Q: What are the starting sequences, and how does the binder sit?

A: The target is a HIT domain-containing protein: MDCLFCKIAHEKIAAQVVYEDDNHLAFLDINPVTKGHTLVIPKKHADNFSQLSNQEAKELAGKVHQIARPLVQALGAEGYNLGMNNGPVAGQIIDHVHWHIIPRYGNDNLHLWQRSDYEADLLDQTFEKLQGKIK

The binder is an 81-residue minibinder: SLRRRRERARRAARFANRQMRFFERKGMTFEEAIAMVEEMLEELRARKEAAEGGEQAEELEELIEMFEELLVLLEYRKRQQ

Folding the sequences together gives this model.
Amino acid sequence: MDCLFCKIAHEKIAAQVVYEDDNHLAFLDINPVTKGHTLVIPKKHADNFSQLSNQEAKELAGKVHQIARPLVQALGAEGYNLGMNNGPVAGQIIDHVHWHIIPRYGNDNLHLWQRSDYEADLLDQTFEKLQGKIK
Amino acid sequence: SLRRRRERARRAARFANRQMRFFERKGMTFEEAIAMVEEMLEELRARKEAAEGGEQAEELEELIEMFEELLVLLEYRKRQQ
């Protein structure tokens, strides 16, 4: 129990908490992408989304769903992005699973995910590789 | 830029002051708080080194700066008691 988010969940380090129950916590990101950028975590440590049981993943996603609408309504946001960086290659810097709720406002000029060019046969090759792999 | 640096410093100061009030409410000694912050800094610095630059390293650097400011504040207040 030495990660930053565990310390926040167990009240060793303060955060600006916007929701809490026995199993989950939501608090403001201190380096927000937009006003109200919120992190939602389970209090029980798990490194990333892949480490959650099916039930744990459902409960966390349901909590994100429960929190997002009142959050954006209170802020007057026009919408929101949901995101998760799962693993270090995807930009995860704290090894404690967390969803991002990023409120969106008209003219906020946020640009998500840079697209790149790809070889013409990428889609066909990818599709063939994936056949029968996702059940 | 100079403006961006000043804003980061102000955010770190606000973070440090909020944490200090929290530690006081929890009855944490300066020694306990310093040890915890030093441990967290060690972990964050190791992760930044492993990230080998880029956006992840910059994001970690911002967290490190916040905890470094907190450590400075804790050491200063400890000397005043």

All structures and binding effects here are predicted by modelling, not measured. The binder's first helix runs along a target loop: Q19 hydrogen-bonds to the backbone of target A14, F22 covers target residues 11 to 14, and K26 forms a salt bridge with target E11. From the second helix, M36 and M40 lie around target K7, while R47 pairs with target D95. The third helix meets target L4, I30 and I93. Each mutant is compared with the template, the best design so far.

Q: Does R18→N/F23→E/K26→N improve binding?

A: No, a large regression is predicted. The binder gives up R18's contact with target Q16 and K26's salt bridge with target E11. Both asparagines are short and neutral, which may leave this edge poorly anchored.

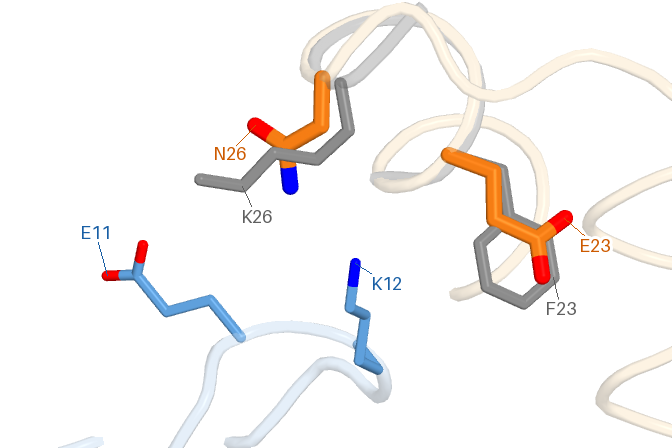
K26→N and F23→E beside target E11 and K12, with old side chains gray, new ones orange and target residues blue. Only one of the repeated predictions is pictured each time, with dashes for its possible hydrogen bonds; the description keeps to bonds found in a majority of the models.

Q: Should I expect R11→L/E43→K/Q56→Y to boost binding?

A: No, expect little change. Binder K43 gains a salt bridge with target D2, but Y56 lacks the glutamine's hydrogen bond to the backbone of target P88. Gain and loss may cancel, and the template stays.

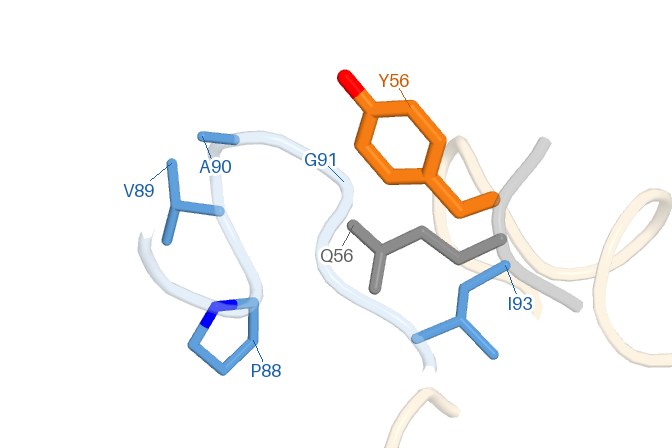
Q56→Y with target P88, A90, G91 and I93.

Q: Statement: M36→G/E59→S/L60→M/F67→E would impair recognition of the target. True?

A: True, predicted recognition is badly impaired, and no reliable binding arrangement emerges. Plausibly, glycine removes the cover over target K7, K12 and I13, while glutamate puts a charge where binder F67 met the hydrophobic target L4 and I13.

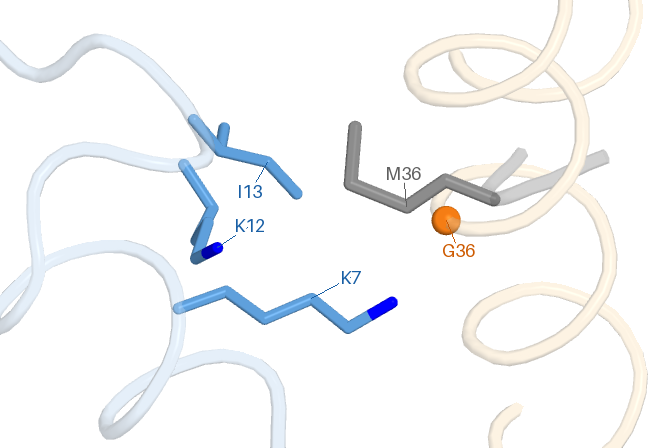
M36→G with target K7, K12 and I13.

Q: Would a K26→Q/E43→D/R47→L/E59→M mutant lose its grip?

A: Yes, its modelled grip loosens. Neutral side chains at binder positions 26 and 47 forfeit the salt bridges to target E11 and D95, a likely cost. L47 also only grazes target I93, against which the arginine rested.

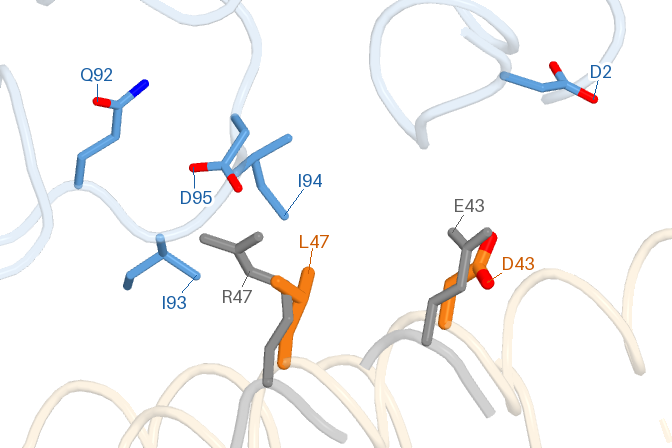
R47→L and E43→D with target D2, I93, I94 and D95.

Q: Which direction does binding move with F23→R/E43→L/R47→Y/F67→M?

A: Downward, in the prediction. The binder docks differently, with L43 and Y47 both against target L4. The new hydrophobic contacts apparently fail to make up for losing R47's bridge to target D95 and F67's packing.

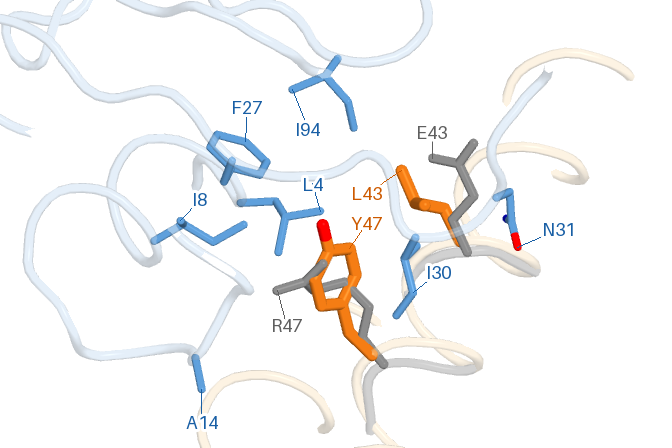
R47→Y and E43→L near target L4, I8, I30 and I94, with the old binder laid onto the new pose.

Q: Is Q19→Y/F22→L/E43→K/R47→H an improvement?

A: No, it is computed to be far worse, and its placement is too uncertain to read new contacts. The swaps replace binder side chains that held target A14, I13 and D95, so several anchors may fail together.

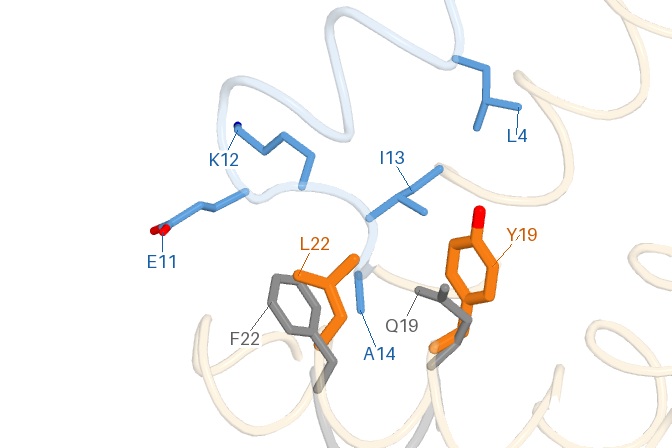
F22→L and Q19→Y near target E11, K12, I13 and A14, with the mutant laid onto the template's pose.

Q: Should I expect a boost from Q19→N/M28→I/M36→A?

A: No, expect a decline. Binder N19 keeps the hydrogen bond to target A14. A36, however, just brushes target K7, whereas methionine reached K7, K12 and I13, so lost bulk is the likeliest cause.

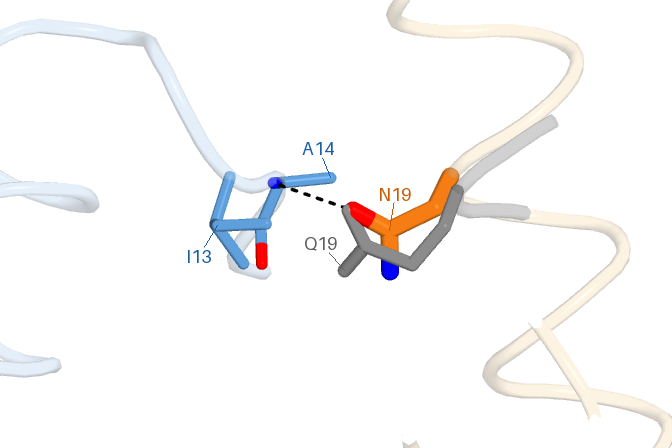
Q19→N with target I13 and A14.

Q: Statement: F15→Q/R18→A/F22→Y/F23→Y would impair recognition. True?

A: True, and severely, by the prediction. Binder Y22 gains a hydrogen bond to the backbone of target E11 but covers less of that loop. Packing on target I30 and Q16 fades too, so one new bond probably cannot repay the lost surface.

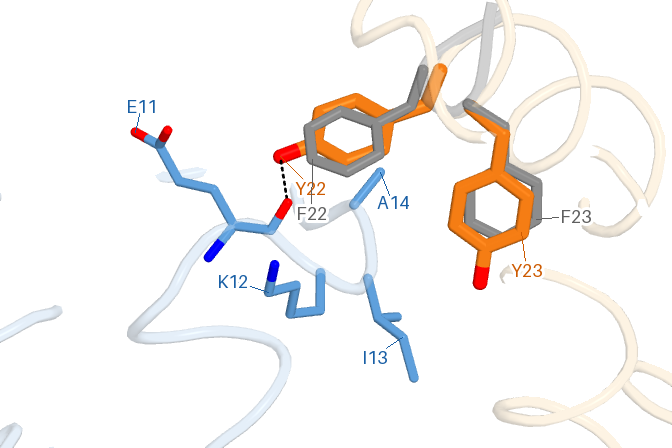
F22→Y and F23→Y with target E11, K12, I13 and A14.

Q: With Q19→N alone, would the binder lose its grip?

A: No, its predicted grip stays about the same. The shorter amide still bonds to the backbone of target A14. This points to M28→I or M36→A as the source of the earlier decline. The template is unchanged.

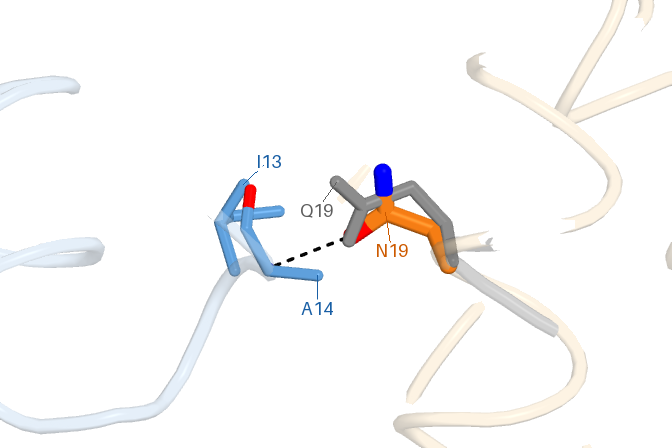
Q19→N beside target I13 and A14.

Q: Which way does binding move with R11→E/M40→Y/L60→W?

A: Sharply downward, as modelled. Binder Y40 retains target L4 but loses K7, and M36 slips off target K12. W60 still meets target I93. The larger rings may fit poorly, though neither is tested alone.

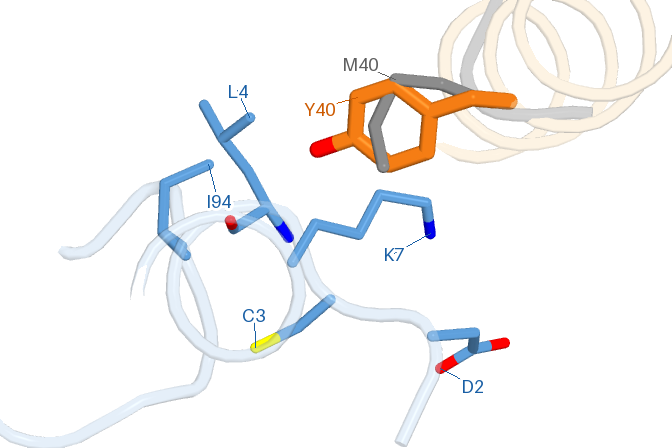
M40→Y with target C3, L4 and K7.

Q: Does R11→I improve binding?

A: No, predicted binding is neither better nor worse. The arginine only skims target N31, and isoleucine only skims target I30, suggesting that this binder position carries little weight.

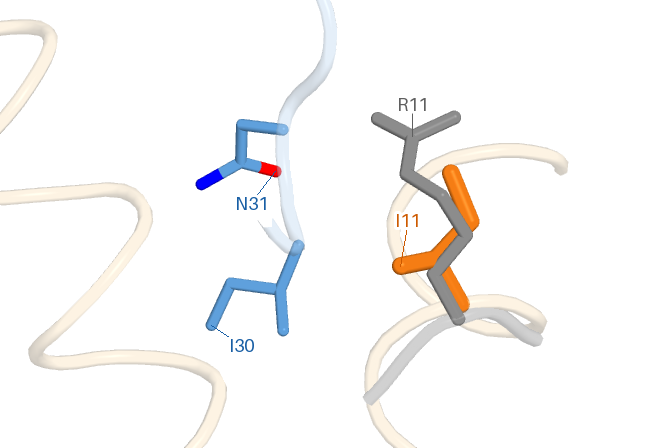
R11→I with target I30 and N31.

Q: Should I expect F22→Y/F23→L/M36→R/E43→D to boost binding?

A: No, expect a steep decline, with no dependable fit to inspect. Binder R36 would bring positive charge near target K7 and K12. Repulsion is plausible, but the other swaps may contribute.

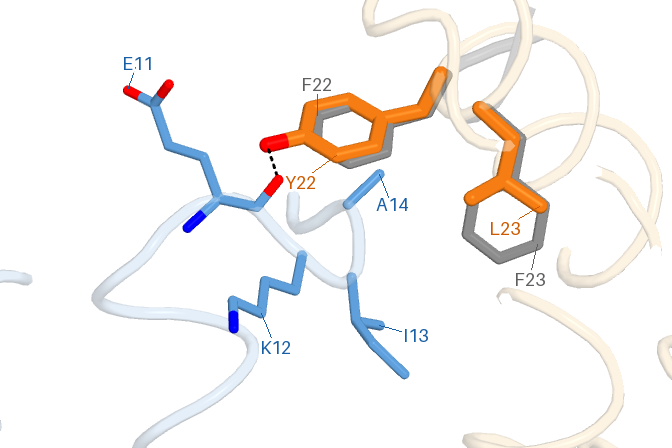
F22→Y and F23→L with target E11, K12, I13 and A14.

Q: Statement: F22→H would impair recognition. True?

A: Not true; recognition is predicted to improve, and this becomes the template. Binder H22 hydrogen-bonds to the backbone of target E11 while still resting against target E11, I13 and A14. Tyrosine made that bond too, in a mutant with less packing. The compact polar ring seems to manage both jobs.

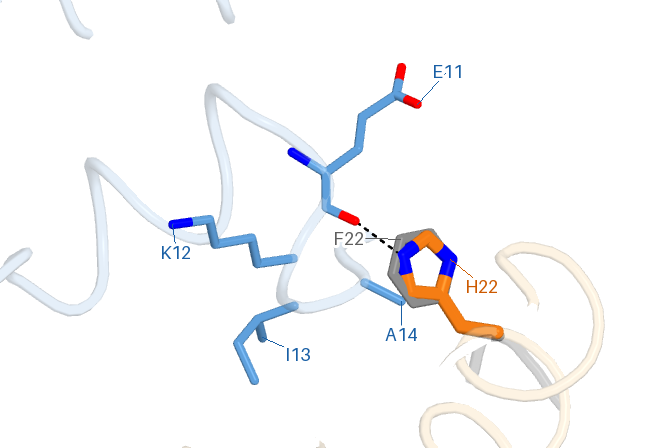
F22→H with target E11, K12, I13 and A14.

Q: If R18→M/E24→L/E43→Q were made, would the grip weaken?

A: No, the computed grip tightens, and these swaps join the template. Binder M18 lies against target A14 as well as Q16. Q43 bonds to the backbone of target D2, removing a negative charge near that aspartate, and binder E39 now pairs with target K7. L24 makes no lasting contact. The credit cannot be divided among the swaps.

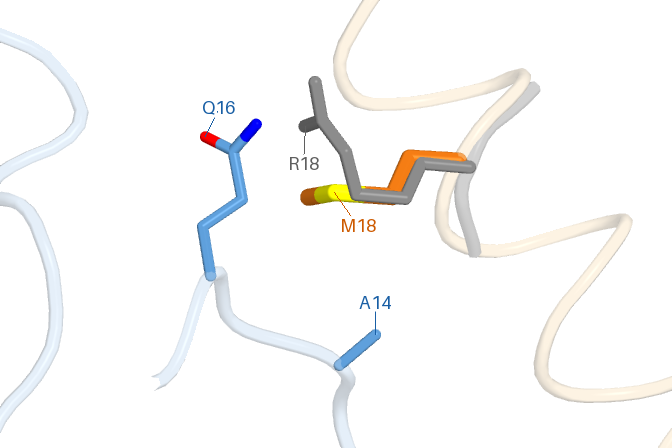
R18→M with target A14 and Q16.

Q: Which direction does binding move with Q19→N/M36→I/M40→V/E59→R?

A: Upward, the prediction says, so all four carry forward. Binder I36 and V40 preserve the methionines' contacts with smaller, branched side chains. R59 stays against target I93 and adds a hydrogen bond to the backbone of target G91. Binder F23 and M28 also settle against target I13 and K12, hinting at a snugger fit overall.

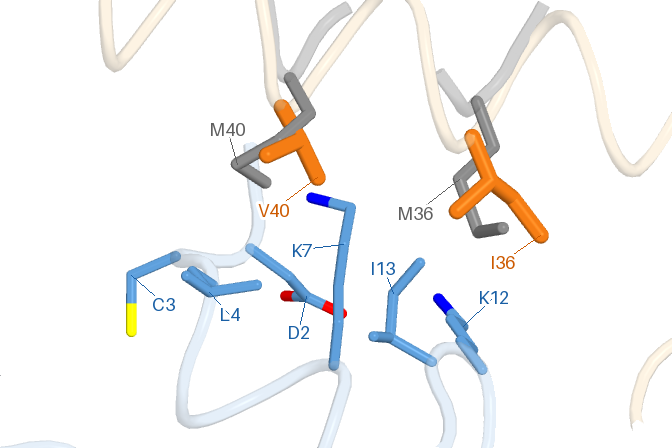
M36→I and M40→V with target L4, K7, K12 and I13.

Q: Does N19→F/I36→E/Q56→F represent an improvement?

A: No, a large regression is predicted. The phenylalanine side chains cannot hydrogen-bond, so the links to the backbone of target A14 and P88 vanish. Binder E36 bridges to target K7 but leaves target I13. The new salt bridge appears too little compensation.

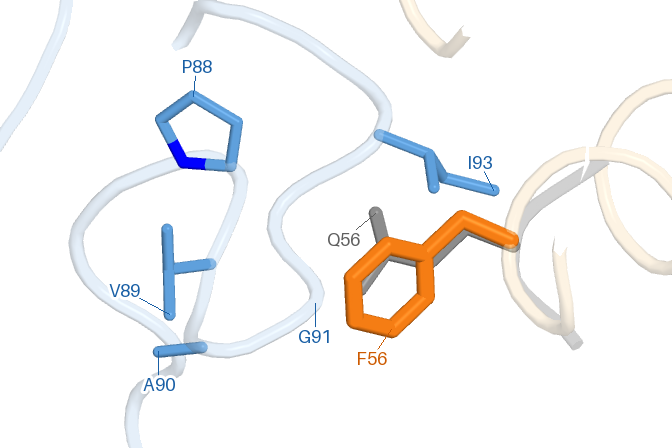
Q56→F with target P88, V89, A90, G91 and I93.

Q: Which design comes out best overall?

A: The one carrying R18→M/Q19→N/F22→H/E24→L/M36→I/M40→V/E43→Q/E59→R: SLRRRRERARRAARFANMNMRHFLRKGMTFEEAIAIVEEVLEQLRARKEAAEGGEQAERLEELIEMFEELLVLLEYRKRQQ

Its interface is modelled with confidence, and it is predicted to bind far better than the starting design.

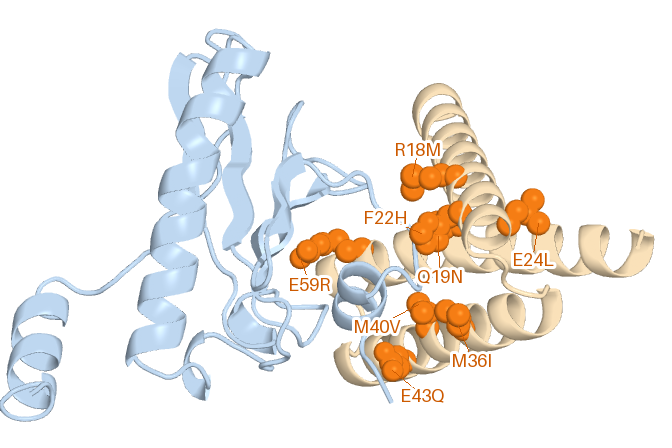
The final complex, with the target pale blue, the binder pale orange and side chains that differ from the start as orange spheres.

Q: What does this target want from a binder?

A: The predictions favor hydrophobic packing ringed by hydrogen bonds to the target's backbone. On the binder, that means moderately sized nonpolar side chains at 36 and 40, over target L4, K7 and I13. F15 and M66 cover target I30, M18 covers target A14 and Q16, L60 meets target I93, and F67 meets target L4 and I13.

The backbone bonds come from histidine at binder position 22, amides at 19, 43 and 56, and arginine at 59. Binder K26 and R47 supply positive partners for target E11 and D95, while binder E39 pairs with target K7.

The predictions disfavor mutants that put tiny or charged residues at 36, crowd 40 and 60 with large rings, replace F67, or remove the charge at 26 or 47. Most of these lessons come from combined swaps and remain inferences; F22→H is the only gain traced to a single swap.